# Refining a nanobody against a MULE transposase domain-containing protein

The starting design is a 126-residue nanobody (VHH), modelled with its binding loops (CDRs) and part of its framework against the strands of a MULE transposase domain-containing protein from Brassicaceae. The target sequence may represent just one domain. All structures and outcomes here are computed, not measured by experiment.

Target sequence: MRRVIVVDGTFLKSKFKGVLLVATAIDGNSNLYPIAFGIVDSENEQSWEWFMRQLKVVVADDNGLAFISDRQVSIAKALEKVYPLAV

Starting nanobody: QVQLVESGGGLVQAGGSLRLSCAASGNLYDVRIYGWYRQTPGSQRELVATILLYEGDDAGNTNYVDSVKGRFTISGDNAKNTVYLQMSSLKPEDTAVYYCNLNNLNVERFSYYNYWGQGTQVTVSS

Modelled complex:
């Protein structure tokens, strides 16, 4: 079964301050479920690398794994560093 | 606890447009991940688009599968607890039952609750 993970960030306003990072899995039954999320001070290479390393505790690097994200350089660099086998 | 109601489906000619709505009611948290899915008979349900919404911010962060990019737009209206899927340049292969999904995130407790709507039929004639 191929595993697809969507990673995404959103700027938090008012009640919470910072950026919410979310990883969401899509399983073979087409179910979308959050598998990790956390709040960081800003969205940059260091924050995404940290987040990817937290994700790796529960999702192993594997060439059957695919990531979907926007085309941010920060995300791409973090993925190359932490998940070099994934597509 | 949360109910999702889809509407806006129907019959449309190829090249036409439809706007689907998903109204959420009940105990909603500040962070919500909505997804639109579609399913044809004999196939597994497939993801179409997602939006991550935070209370007070309707802009949301969106993602789309390649087959609908440039044609479909997901958007949210936090005041109405509603998300939309604007579908344009419709093709016969877009014919499916469209489902709304919500992951209602409790960030403080690191937990989430998942809900599905009943679906709305979209039929695109050639």
């Amino acid at each position: 079964m191929r595993r697809v993970i969507v990673v995404d960030g959103t700027f938090l306003k008012s009640k919470f301050k910072g950026v919410l990072l979310v990883a969401t899995a899509i399983d073979g039954n087409s179910n979308l479920y959050p598998i990790a999320f956390g709040i960081v001070d800003s969205e940059n290479e260091q924050s995404w690398e940290w987040f990817m390393r937290q994700l790796k505790v529960v999702v192993a690097d594997d060439n059957g794994l695919a990531f979907i994200s926007d085309r941010q350089v920060s995300i791409a660099k973090a993925l190359e560093k932490v998940y070099p086998l994934a597509v | 606890q949360v109910q999702l109601v889809e509407s806006g489906g129907g019959l449309v000619q190829a090249g036409g447009s439809l706007r689907l709505s998903c109204a959420a009611s009940g105990n909603l948290y500040d962070v919500r991940i909505y997804g639109w899915y579609r399913q044809t008979p004999g196939s597994q349900r497939e993801l179409v688009a997602t939006i991550l919404l935070y209370e007070g911010d309707d802009a949301g962060n969106t993602n789309y599968v390649d087959s609908v990019k440039g044609r479909f737009t997901i958007s949210g209206d936090n005041a109405k607890n509603t998300v939309y899927l604007q579908m344009s340049s419709l093709k016969p292969e877009d014919t499916a039952v469209y489902y709304c999904n919500l992951n209602n995130l409790n960030v403080e407790r690191f937990s989430y609750y998942n809900y599905w709507g009943q679906g709305t039929q979209v039929t695109v004639s050639s």

Numbering is sequential along each chain and follows no antibody scheme. In CDR3, L105, F110 and Y112 cover a hydrophobic patch formed by target Y33, P34 and F37. In CDR2, L52 meets target T10 and V22, while Y54 and D57 reach target K13. Framework N61 and N63 hydrogen-bond to target D8, and framework Y37 to the backbone of target S30 and L32.

Each trial makes replacements in the nanobody and is compared with the current lead, initially the starting design.

## Trial 1. G56W

G56 in CDR2 has no steady contact with the target. With tryptophan there, the design ranks lower and is dropped. The variant cannot be placed reliably, so its contacts are unknown. One possibility is that the loop, as it stands, has trouble accommodating a large ring.

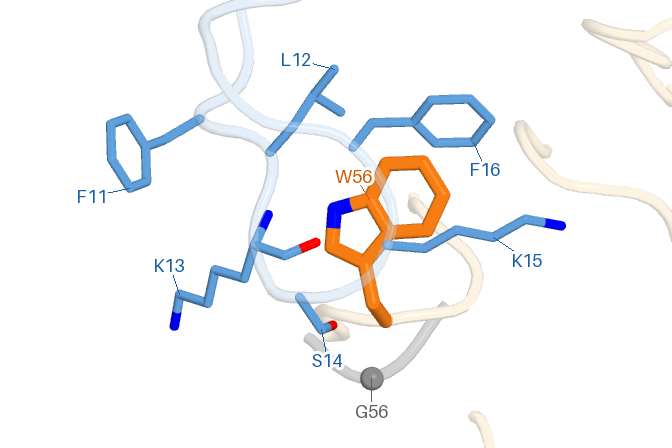
G56W, laid onto the earlier pose near target F11 to F16, with the old side chain gray, the new one orange and target residues blue. Each close-up shows one of several predicted models, with close polar atoms joined by dashes; a bond that most other predictions lack is treated as absent in the text.

## Trial 2. S111G

S111 in CDR3 only grazes target F37. The glycine variant comes out behind in the prediction and is set aside, with its placement uncertain. Glycine may loosen the backbone between F110 and Y112, both of which touch the target.

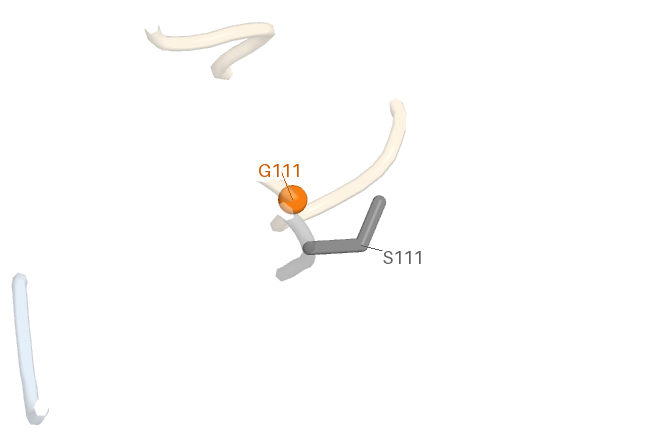
S111G, with no target residue close enough to be drawn.

## Trial 3. D30E/D57N/N103T

D30 in CDR1 brushes target K15, and D57 forms a salt bridge with target K13. N103 in CDR3 touches target P34 and hydrogen-bonds to the backbone of target L32.

Predicted affinity is about unchanged, and the current lead stays. E30 brushes target F16, N57 has no steady partner, and T103 keeps only the P34 contact. The lost salt bridge and hydrogen bond therefore seem dispensable, although opposing effects could cancel.

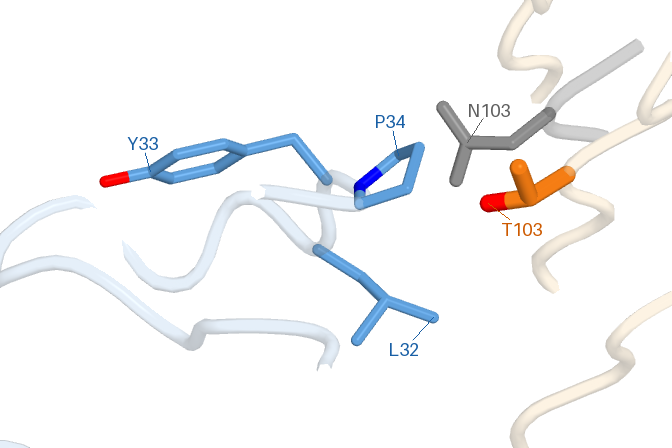
N103T beside target L32, Y33 and P34.

## Trial 4. N106Y/F110Y/Y112K

In CDR3, N106 lies at the fringe of target F37, F110 rests against it, and Y112 covers target Y33 and P34. The variant ranks lower and is not kept. No dependable pose emerges. Trading a ring for charged lysine on a hydrophobic patch is a plausible cost, but the replacements cannot be judged separately.

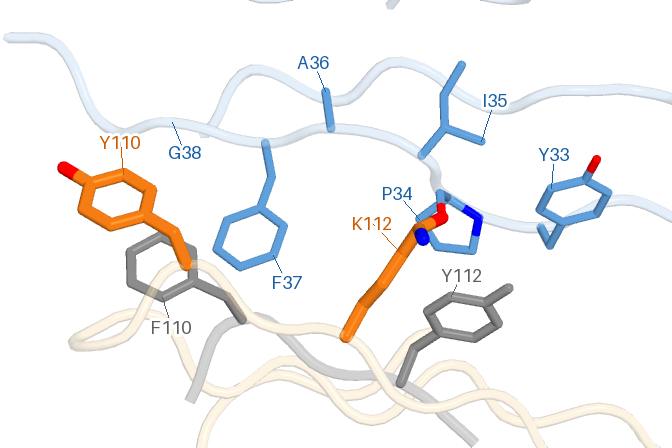
Y112K and F110Y near target Y33, P34 and F37.

## Trial 5. Y54D/N101F/L105H

Y54 lies against target L12 and K13 and hydrogen-bonds to the K13 backbone. In CDR3, N101 skims target L32, while L105 contacts target P34 and F37.

Predicted affinity falls, so the current lead stands. The model is unsure how this variant sits. Polar histidine may suit the hydrophobic patch poorly, though either other replacement could be responsible.

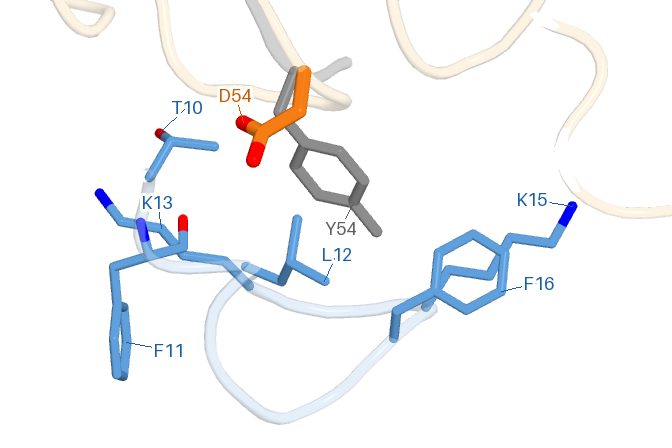
Y54D, laid onto the earlier pose near target F11, L12 and K13.

## Trial 6. D57Y/F110I/N114L

D57 pairs with target K13, F110 leans on target F37, and N114 in CDR3 lightly touches target L32. This combination comes out behind in the prediction and is discarded, without a trustworthy pose. Since trial 3 tolerates loss of the salt bridge, the added bulk at 57 or the CDR3 replacements seem likelier causes.

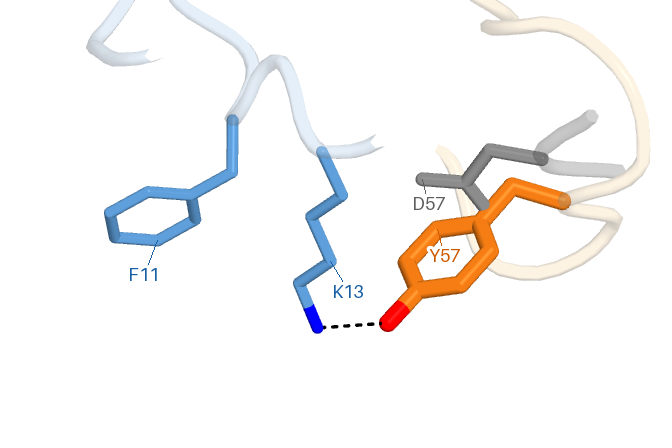
D57Y near target F11 and K13.

## Trial 7. Y54N

Here the CDR2 tyrosine that meets target L12 and K13 is replaced alone. The design ranks higher and becomes the current lead.

N54 gives up the tyrosine's contacts and hydrogen-bonds to the backbone of target F11. A short amide may fit this strand better than a bulky ring does, and backbone groups offer it partners whatever the nearby side chains are.

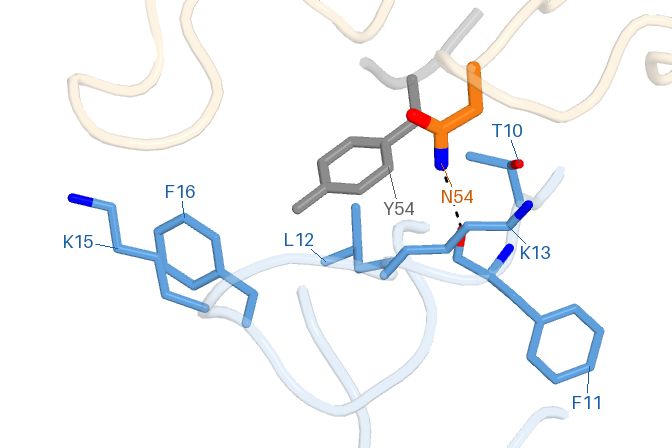
Y54N beside target T10, F11, L12 and K13.

## Trial 8. G56Y

In the current lead, G56 just reaches target K13. Tyrosine leaves the ranking essentially level and is not adopted. Y56 settles against target K13 and S14, so there appears to be room for a ring. The added contact may only offset the cost of giving up a flexible glycine.

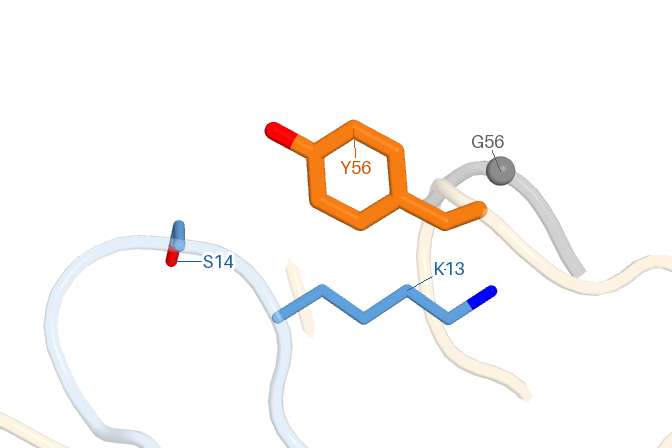
G56Y beside target K13 and S14.

## Trial 9. E108D/F110Y/Y112F

E108 in CDR3 now touches target K15 and F16, forming a salt bridge with K15. F110 and Y112 still cover target F37, Y33 and P34.

Predicted affinity falls, and the current lead is retained. The pose is too uncertain to interpret. These replacements are conservative, but aspartate has less reach than glutamate, and adding or removing a hydroxyl changes where a ring can be buried. Any of them could matter.

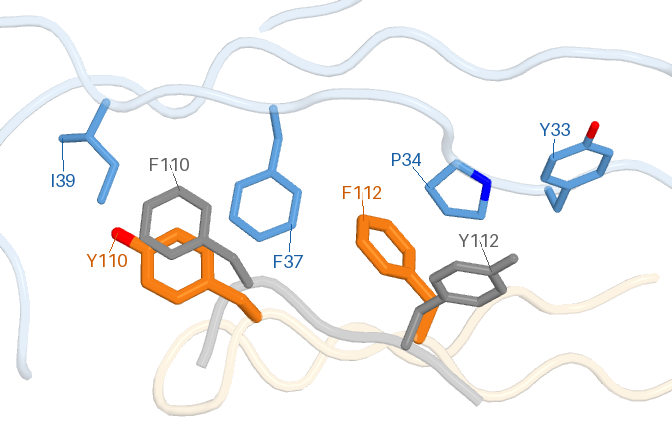
Y112F and F110Y near target Y33, P34 and F37.

## Trial 10. D57S/V107M/Y112R

D57 now makes only slight contact with target K13. V107 in CDR3 meets target L20, and Y112 lies over target Y33 and P34.

The variant ranks far lower and is dropped. It cannot be positioned with confidence. As in trial 4, a positive charge replaces the ring at 112, which suggests a mismatch with the patch without establishing one.

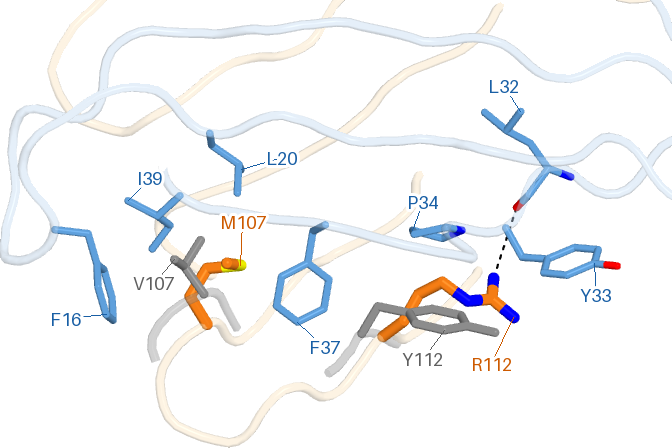
Y112R and V107M near target L20, Y33, P34 and F37.

## Trial 11. G56W

G56, still at the edge of target K13, is again replaced by tryptophan, now with N54 nearby. Predicted affinity rises, and Y54N/G56W becomes the current lead.

W56 spreads across target F11, L12, K13 and S14, reaching further than tyrosine does. Nanobody N54 gains contact with target F11, V31 with target T10, and R45 hydrogen-bonds to target N31, while N114 loses a hydrogen bond to the target L32 backbone. Only position 54 distinguishes this variant from that of trial 1, so removing Y54 probably makes room for the tryptophan.

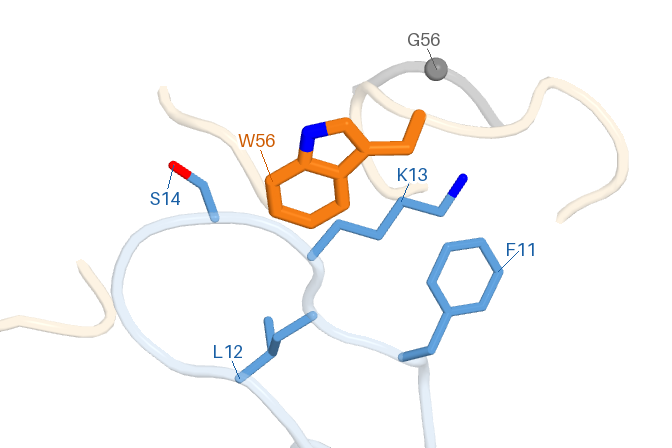
G56W against target F11, L12, K13 and S14.

## Trial 12. L105W/F110H/Y112I

L105 and F110 both contact target F37, and Y112 covers target Y33 and P34. The design comes out far behind in the prediction and is not kept. No reliable complex is obtained. Remodelling so much of the hydrophobic face at once may spoil its fit, but no single replacement can be blamed.

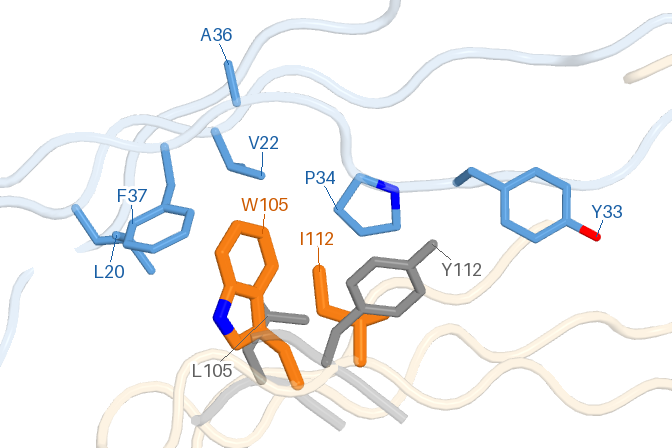
L105W and Y112I near target Y33, P34 and F37.

## Trial 13. L52I/L105W/V107I

L52 runs along target D8, G9 and T10, L105 touches target F37, and V107 touches target L20. The variant ranks lower, leaving the current lead in place.

I52 loses target G9, W105 adds target P34, and I107 moves to target L12 and F16. Elsewhere new hydrophobic contacts form, but nanobody Y37 and R45 lose hydrogen bonds and N54 loses its side-on contact with target F11. The larger CDR3 side chains may shift the interface more than they fill it.

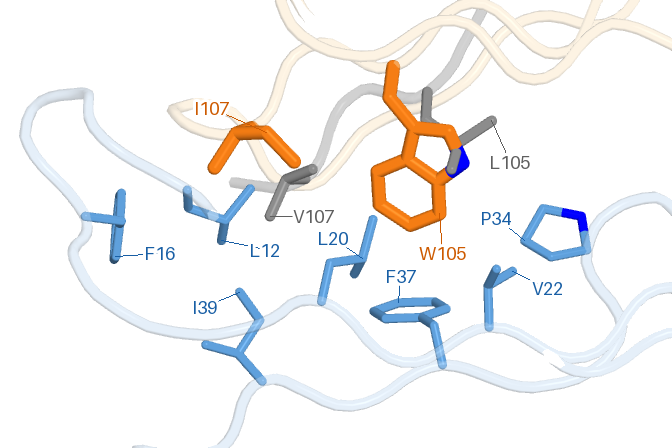
V107I and L105W among target L12, F16, L20, P34 and F37.

## Trial 14. L105W

The leucine against target F37 is now replaced alone. Predicted affinity falls sharply, and the current lead is unchanged.

Despite its size, W105 touches only target F37. Nanobody N114 regains its backbone hydrogen bond, but R45 loses its bond to target N31, and N54 and W56 lose close contact with target F11. The ring apparently fails to settle in these surroundings and disturbs CDR2.

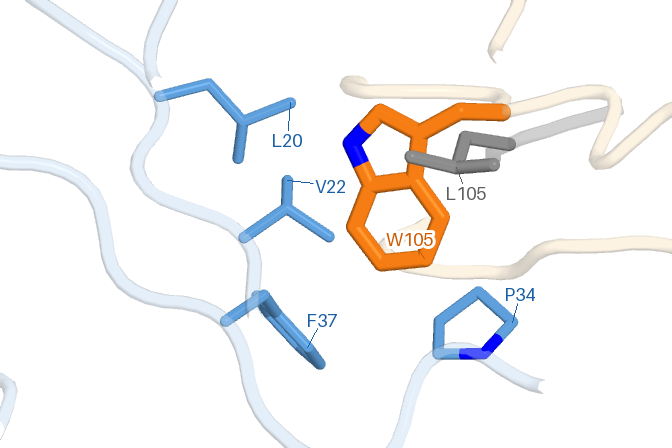
L105W near target L20, V22, P34 and F37.

## Trial 15. N103L/L105W/S111K

N103 touches target P34 and hydrogen-bonds to the target L32 backbone. L105 rests on target F37, which S111 only skims. The design ranks far higher and becomes the current lead.

L103 lies along target L32, Y33 and P34, and W105 now spans target L20, V22, P34 and F37. K111 has no steady partner. The framework also adjusts, with Y37 moving its backbone hydrogen bond from target L32 to S30.

Comparison with trial 14 shows that the tryptophan needs one or both accompanying replacements. Leucine is the likelier helper, since it extends the hydrophobic surface next to the ring, but an indirect effect of K111 is not excluded.

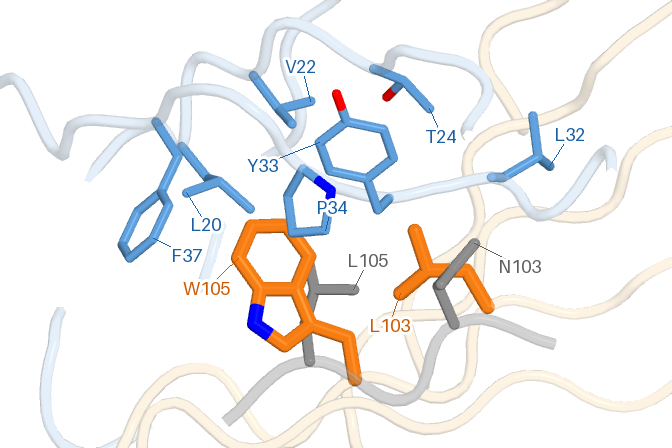
L105W and N103L against target L20, V22, L32, Y33, P34 and F37.

## Trial 16. W105V

W105 bridges target L20, V22, P34 and F37. With valine, the design comes out far behind in the prediction, so tryptophan is retained.

V105 reaches only target F37. Nanobody L103 loses target L32 and Y37 loses target S30, and scattered new contacts do not compensate. Valine is probably too small for this surface, which indicates that the tryptophan contributes once its surroundings suit it.

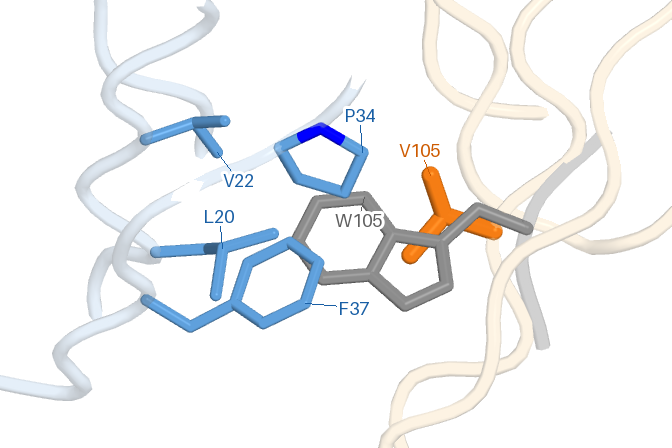
W105V near target L20, V22, P34 and F37.

## The resulting design

The best design is that of trial 15, carrying Y54N/G56W/N103L/L105W/S111K. It ranks far higher than the start, and its interface is predicted with confidence.

Final nanobody: QVQLVESGGGLVQAGGSLRLSCAASGNLYDVRIYGWYRQTPGSQRELVATILLNEWDDAGNTNYVDSVKGRFTISGDNAKNTVYLQMSSLKPEDTAVYYCNLLNWNVERFKYYNYWGQGTQVTVSS

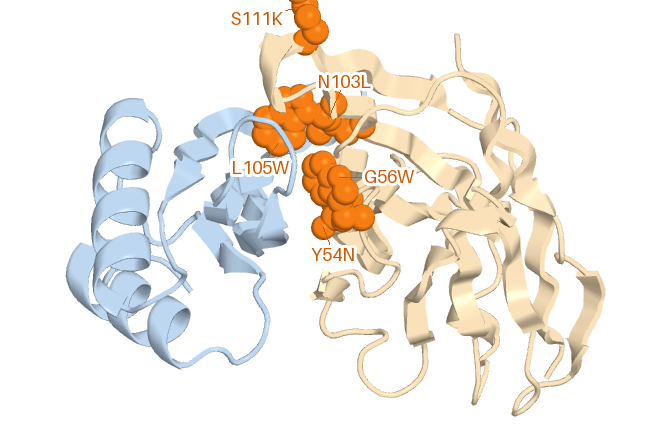
The final complex, with the target pale blue, the nanobody pale orange and side chains that differ from the start as orange spheres.

## What this target wants from a binder

The predictions favor broad hydrophobic cover of target L20, V22 and L32 to F37. Nanobody W105 supplies it when accompanied by L103 and K111, flanked by V107, F110 and Y112. Every variant altering the rings at 110 or 112 ranks lower, though always with other replacements present.

Along target T10 to S14, they favor a small amide at nanobody position 54, hydrogen-bonding to target T10 and the F11 backbone, together with tryptophan at 56. The final model also keeps nanobody N61 and N63 bonded to target D8, Y37 bonded to the target S30 backbone, and E108 paired with target K15, although none is tested alone.

The predictions argue against glycine at 111, valine in place of W105 and, less certainly, a positive charge at 112. Above all, they discourage adding bulk without regard to its surroundings: tryptophan at either 56 or 105 lowers predicted affinity until nearby residues change too.